# Mutating a minibinder against an Ilumatobacter protein

The target was a putative anti-sigma factor antagonist from Ilumatobacter.

Target sequence: MREPSGQLDLEIVVRGEIGHPRAELRVAGEFDRLQVGRFDKAATALSEAIEQLTVDLSRTTIIDSAALGSLVRLRHALDRRGCTLRVVVATPFQETVLRVSGLFDFLGVEVGDRP

Starting binder: NKNKIKKVIYFLKIYKDFYKEVDNMEDDDESIKELLKISKKKTGKSVEELEELLEKGDPKKAVKLIEKLLNVVD

The predicted pose of the binder on its target:
Amino acid sequence: MREPSGQLDLEIVVRGEIGHPRAELRVAGEFDRLQVGRFDKAATALSEAIEQLTVDLSRTTIIDSAALGSLVRLRHALDRRGCTLRVVVATPFQETVLRVSGLFDFLGVEVGDRP
Amino acid sequence: NKNKIKKVIYFLKIYKDFYKEVDNMEDDDESIKELLKISKKKTGKSVEELEELLEKGDPKKAVKLIEKLLNVVD
Repeated sequence: MREPSGQLDLEIVVRGEIGHPRAELRVAGEFDRLQVGRFDKAATALSEAIEQLTVDLSRTTIIDSAALGSLVRLRHALDRRGCTLRVVVATPFQETVLRVSGLFDFLGVEVGDRP
Repeated sequence: NKNKIKKVIYFLKIYKDFYKEVDNMEDDDESIKELLKISKKKTGKSVEELEELLEKGDPKKAVKLIEKLLNVVD
């Protein structure tokens, strides 16, 4: 028996100059194994039409190993398409997850000033 | 404090689960696996030290070590 678990809110913001479209995928809540499918779907759909994707994790409360795997797969897919990935974090918890895993530089992580 | 120790334990779980998945990545991701193995070597000794500190019952040192990892520039 499977129950819905965790809450993940995804907000999409599209912007950019003519010929240089960009998108932000803002992730809030629990970014975990049960939710990575929704994230992957949204990120893939956005990546087809833009040259830069920003994944904003600043409002996440949980980031687990499946979420990290999703981010790694996303980086690889975007590289093949020539789409630049930026990942934004804001809290010490979020920053620590990415630094301890060794992914901070790999994902191009930036520390923002928003909680 | 107890909340910080729970976070350290959670970070260790994430680290171990993630790199277990890296070992199982498909062949067509081989260049990414190699880059991630380099990242693993940079953090692996610190992860072992965190585990030892928690086993010894010295949670204050474990918290201090994780806080140093946040401040490492290199």

None of these binders was made or tested, so every structure and binding effect here is a prediction.

## 1. Phe11Ala

For predicted binding, Phe11Ala was highly beneficial, and the variant became the best design so far. The phenylalanine, in the binder's first helix, had rested against target Phe93, Thr96 and Val97; alanine met Thr96 and Val100. Binder Tyr10 now reached target Val97, and binder Ile14 and Glu21 engaged target Ser65, although binder Ser39 let go of target Gly102. Removing the bulky ring probably let the helix settle more snugly.

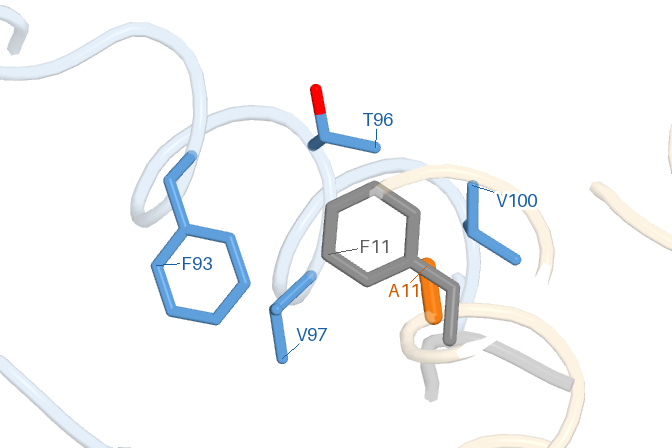
Phe11Ala beside target Phe93, Thr96, Val97 and Val100, with the old side chain gray, the new one orange and target residues blue. In every panel, a dashed line is a polar contact in that particular model; the text follows the consensus of the predictions, so the two can differ.

## 2. Tyr10Val + Leu69Trp

With Tyr10Val + Leu69Trp, the binder was predicted to grip the target worse, and the pair was dropped. Valine still touched target Phe93 but lost tyrosine's hydrogen bond to the target's Ile63 backbone and its contact with Val97. In the third helix, tryptophan leaned on target Arg99 and Val100, where leucine had only grazed Arg99. The missing hydrogen bond was a plausible cost, but the two effects could not be separated.

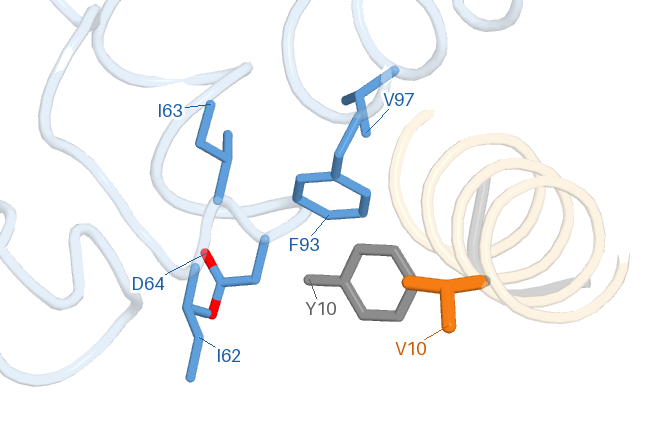
Tyr10Val with target Ile62, Ile63, Asp64, Phe93 and Val97.

## 3. Leu36Tyr + Leu69Arg

Leu36Tyr + Leu69Arg was expected to weaken binding severely and was set aside. Binder Leu36, in the second helix, had nestled against target Val72 and Phe106, while binder Leu69 brushed target Arg99. The variant could not be placed reliably on the target, so its contacts were unknown. Tyrosine may have crowded a hydrophobic patch, or arginine may have repelled Arg99.

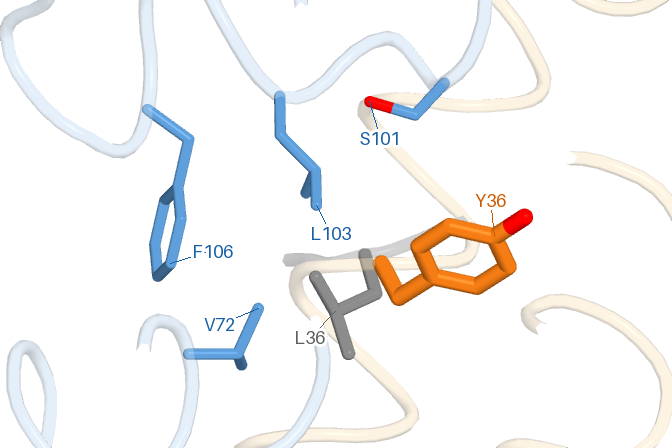
Leu36Tyr with target Val72, Ser101, Leu103 and Phe106.

## 4. Leu35Glu

When Leu35Glu was made, computed binding stayed put, and leucine was retained. Glutamate preserved this second-helix position's contact with target Phe106 and added a salt bridge to target Arg75. The cost of drawing a charge partly out of water may have cancelled that gain.

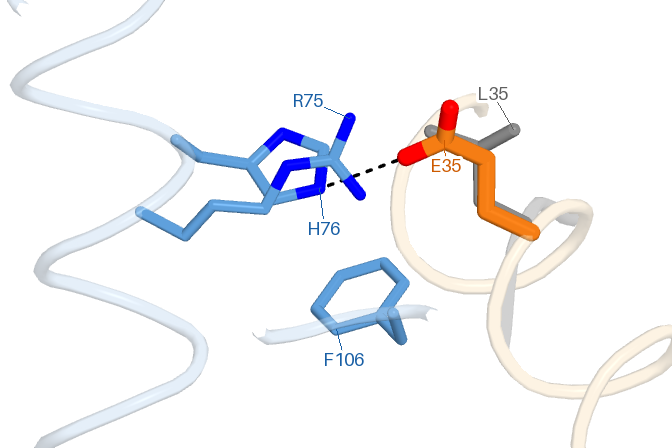
Leu35Glu near target Arg75, His76 and Phe106.

## 5. Asp17Ala

In the presence of Asp17Ala, modelled binding appeared greatly diminished, so aspartate stayed. Both side chains merely skimmed target Ser65 from the first helix, which explained little. Farther away, binder Thr43 lost its hydrogen bond to the target's Arg99 backbone and its contact with Val100, and binder Ile66 left target Thr96. The aspartate may have helped position the binder indirectly.

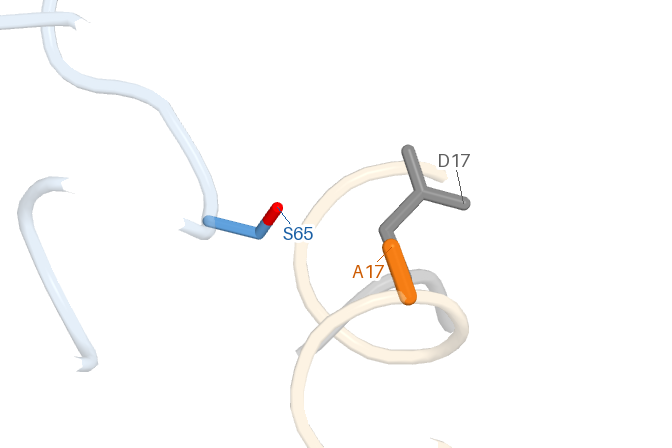
Asp17Ala beside target Ser65.

## 6. Leu12Ala

Leu12Ala, when placed in the best design so far, shifted predicted binding unfavorably and was discarded. This first-helix position hardly reached target Val100 with either residue. Elsewhere, binder Thr43 lost its bond to target Arg99, and binder Leu70 slid from target Pro92 to Arg99. Leucine perhaps mattered for holding the binder's own helices together.

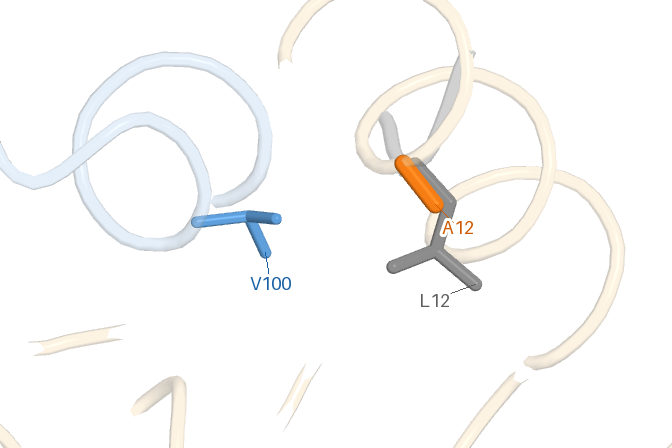
Leu12Ala beside target Val100.

## 7. Lys42Gln

For predicted binding, Lys42Gln was harmful, and it was not kept. The second-helix lysine had just reached target Asp105, whereas glutamine found no lasting partner. Opposite charges attract even without close contact, so neutralizing the lysine may have removed a useful pull.

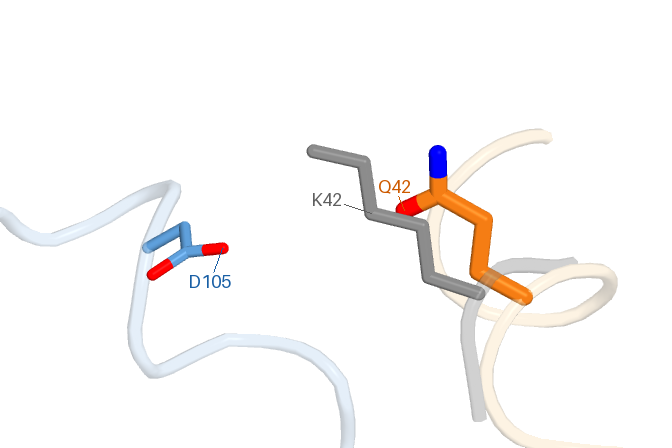
Lys42Gln near target Asp105.

## 8. Val72Ser

With Val72Ser, the binder gripped the target better in the prediction, making this the best design so far. The binder's residue 72 lay in a loop near its C-terminus and only brushed target Arg99, before and after. A small polar residue may suit an exposed loop, but the contacts did not explain the gain.

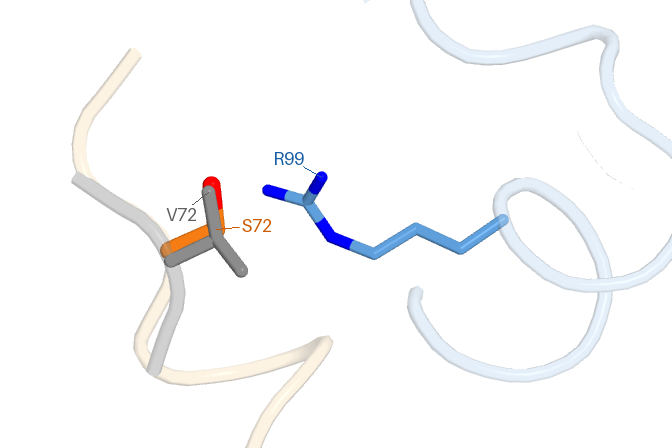
The binder's Val72Ser mutation near target Arg99.

## 9. Lys7Gln + Tyr15Thr

Lys7Gln + Tyr15Thr was expected to weaken binding, and neither first-helix mutation was carried forward. Glutamine lay against target Phe93 as lysine had. Threonine kept tyrosine's contact with target Ser101 but fell short of Val100, which binder Leu12 picked up. Binder Thr43 also lost contacts with target Arg99, Val100 and Gly102. Removing the ring may have loosened this region, though neither mutation was tried alone.

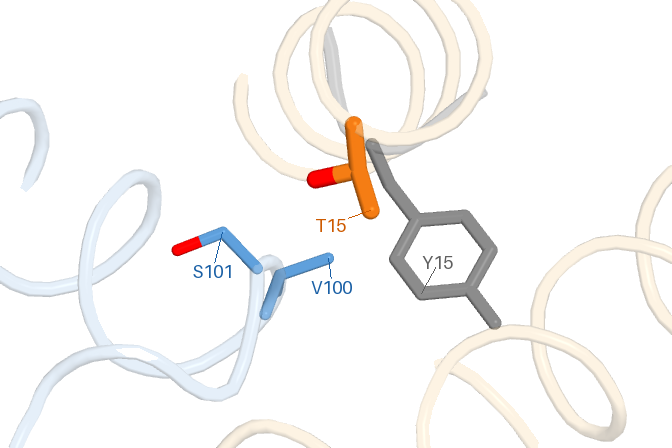
Tyr15Thr with target Val100 and Ser101.

## 10. Glu21Arg + Leu70Ala

When Glu21Arg + Leu70Ala was made, computed binding fell sharply, and the variant was abandoned. In the first helix, arginine kept the hydrogen bond to target Ser65 and touched Ala66, but glutamate's salt bridge to target Arg33 vanished. In the third helix, alanine gave up leucine's packing against target Pro92 and Glu95, leaving only glancing contacts. Either the charge reversal or the lost bulk could have been responsible.

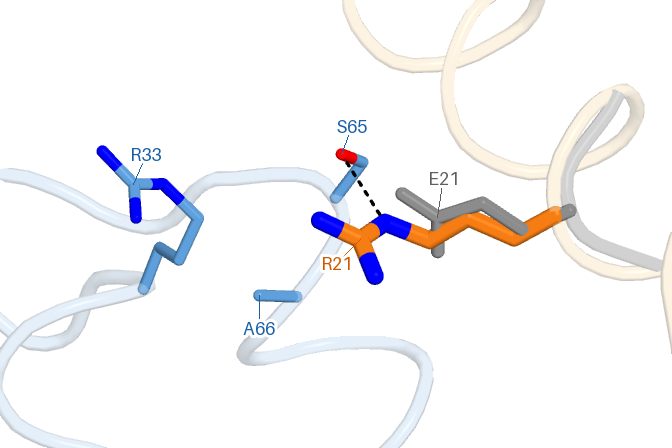
Glu21Arg with target Arg33, Ser65 and Ala66.

## 11. Asp74Asn

In the presence of Asp74Asn, modelled binding appeared unaffected, so the best design so far stood. Neither residue at the binder's C-terminus made steady contact with the target, which probably explained why losing the charge mattered so little.

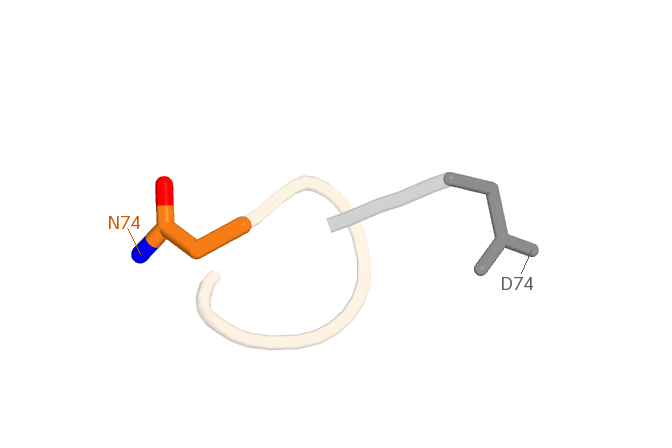
Asp74Asn, with the old binder laid onto the new pose and no target residue near enough to draw.

## 12. Lys7Arg

Lys7Arg, introduced into the best design so far, moved predicted binding in an unfavorable direction, so lysine remained. Arginine extended this first-helix position's reach from target Phe93 to Pro92 and Thr96 as well. However, binder Glu21 lost its salt bridge to target Arg33, and binder Thr43 lost contacts with target Arg99 and Val100. Accommodating the larger group may have nudged the binder away from better interactions.

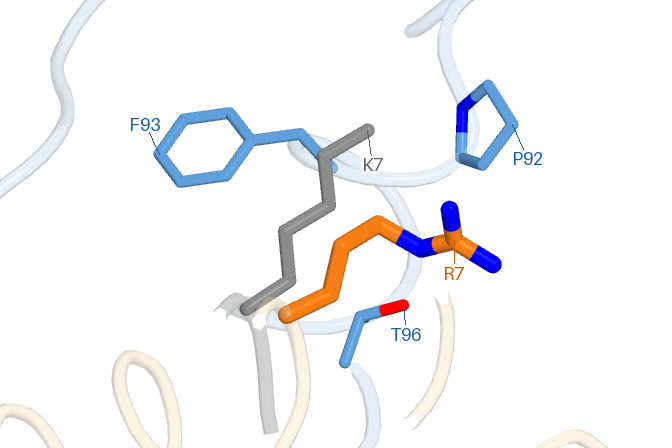
Lys7Arg against target Pro92, Phe93 and Thr96.

## 13. Ile32Leu + Asp74Asn

For predicted binding, Ile32Leu + Asp74Asn was beneficial, and both mutations entered the best design so far. In the second helix, leucine kept isoleucine's contact with target His76 and traded target Val72 for Phe106. Binder Asn74 still had no steady target partner. Since Asp74Asn alone had been neutral, the gain probably came from leucine, whose different branching may fit the aromatic rings better.

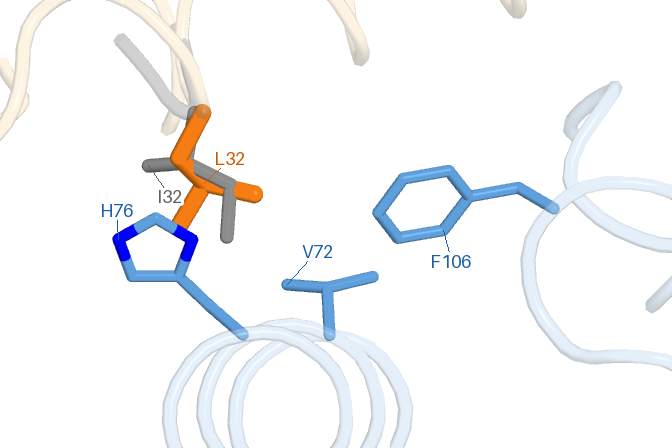
Ile32Leu with target Val72, His76 and Phe106.

## 14. Thr43Ser

With Thr43Ser, the binder was predicted to grip the target about the same, and threonine was kept. Serine preserved this second-helix position's hydrogen bond to the target's Val100 backbone, but lost the bond to Arg99 and the packing against Val100 and Gly102. A hydroxyl apparently sufficed. This also suggested that losing the Arg99 bond could not by itself explain the earlier setbacks.

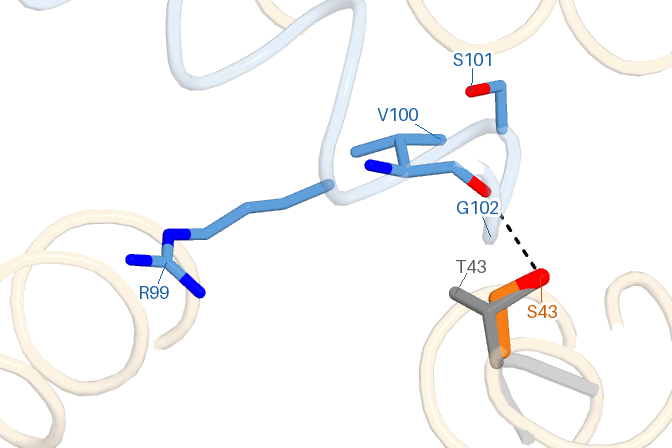
Thr43Ser beside target Arg99, Val100, Ser101 and Gly102.

## 15. Ser39Lys

Ser39Lys was expected to reduce binding and was left out. The second-helix serine had sat lightly against target Gly102, Leu103 and Phe106. Lysine pressed on Phe106, while binder Leu36 lost its contact with that ring and binder Thr43 lost its bond to target Arg99. The long, charged side chain seemed to displace a better hydrophobic partner.

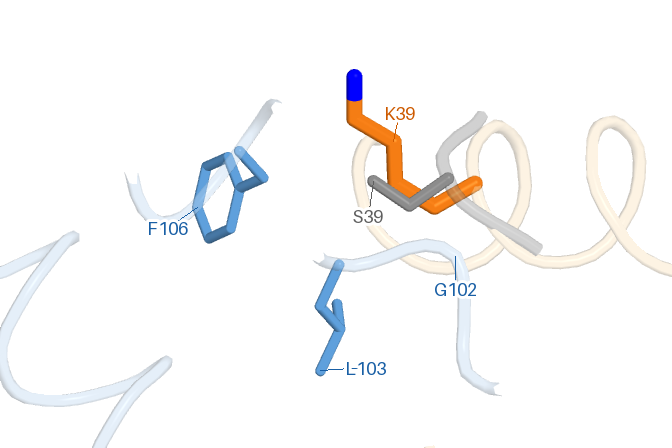
Ser39Lys near target Gly102, Leu103 and Phe106.

## 16. Tyr10Phe

When Tyr10Phe was made, computed binding went down, so tyrosine stayed. Phenylalanine still met target Phe93 but lost the hydrogen bond to the target's Ile63 backbone and the contact with Val97. Binder Ile14 also shifted from target Ser65 to Val97, and binder Leu70 left target Pro92. Because only a hydroxyl had been removed, that group likely anchored the first helix, consistent with the earlier variant containing Tyr10Val.

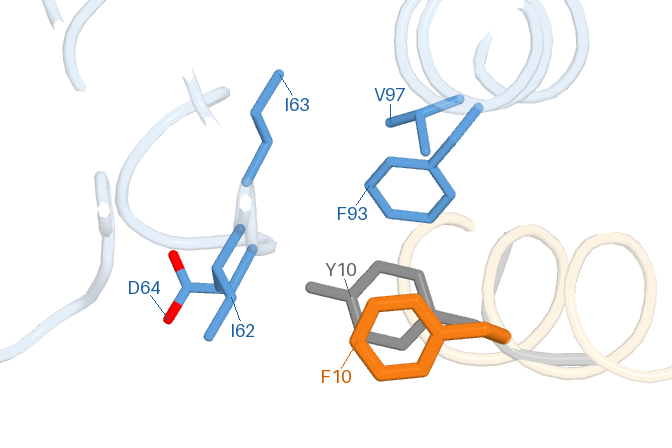
Tyr10Phe with target Ile62, Ile63, Asp64, Phe93 and Val97.

## What this target wants from a binder

The best design overall carried Phe11Ala + Ile32Leu + Val72Ser + Asp74Asn. Its interface was modelled with confidence, and its predicted binding was far better than at the start.

Final binder: NKNKIKKVIYALKIYKDFYKEVDNMEDDDESLKELLKISKKKTGKSVEELEELLEKGDPKKAVKLIEKLLNSVN

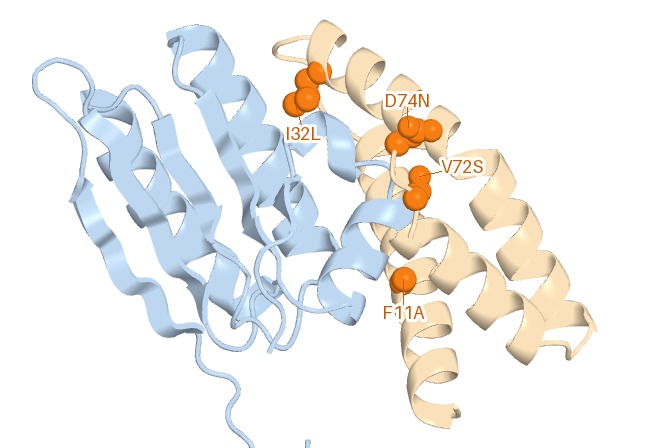
The final complex, with the target pale blue, the binder pale orange and the side chains that differ from the start as orange spheres.

In the binder's first helix, the predictions favored a small residue at position 11, facing target Thr96, Val97 and Val100, and a tyrosine at 10 to bond with the target's Ile63 backbone. Binder Ile14 and Phe18, never mutated, covered target Leu68 and its neighbors, while binder Tyr15 and Tyr19 lay against target Ser101. An acid at binder position 21 complemented target Arg33, though its value was never isolated.

In the second helix, the predictions favored leucines at 32 and 36 around target Phe106, a small residue at 39 and a positive charge at 42 near target Asp105. Position 43 accepted either threonine or serine, and 35 tolerated glutamate. Binder Ile66, Leu69 and Leu70 completed the interface along the target's Pro92 to Arg99 stretch, and serine was preferred to valine at binder position 72.

The predictions argued against adding bulk at binder positions 7, 11 and 39, removing the Tyr10 hydroxyl, or trimming Leu12 and Asp17, even though those last two scarcely touched the target.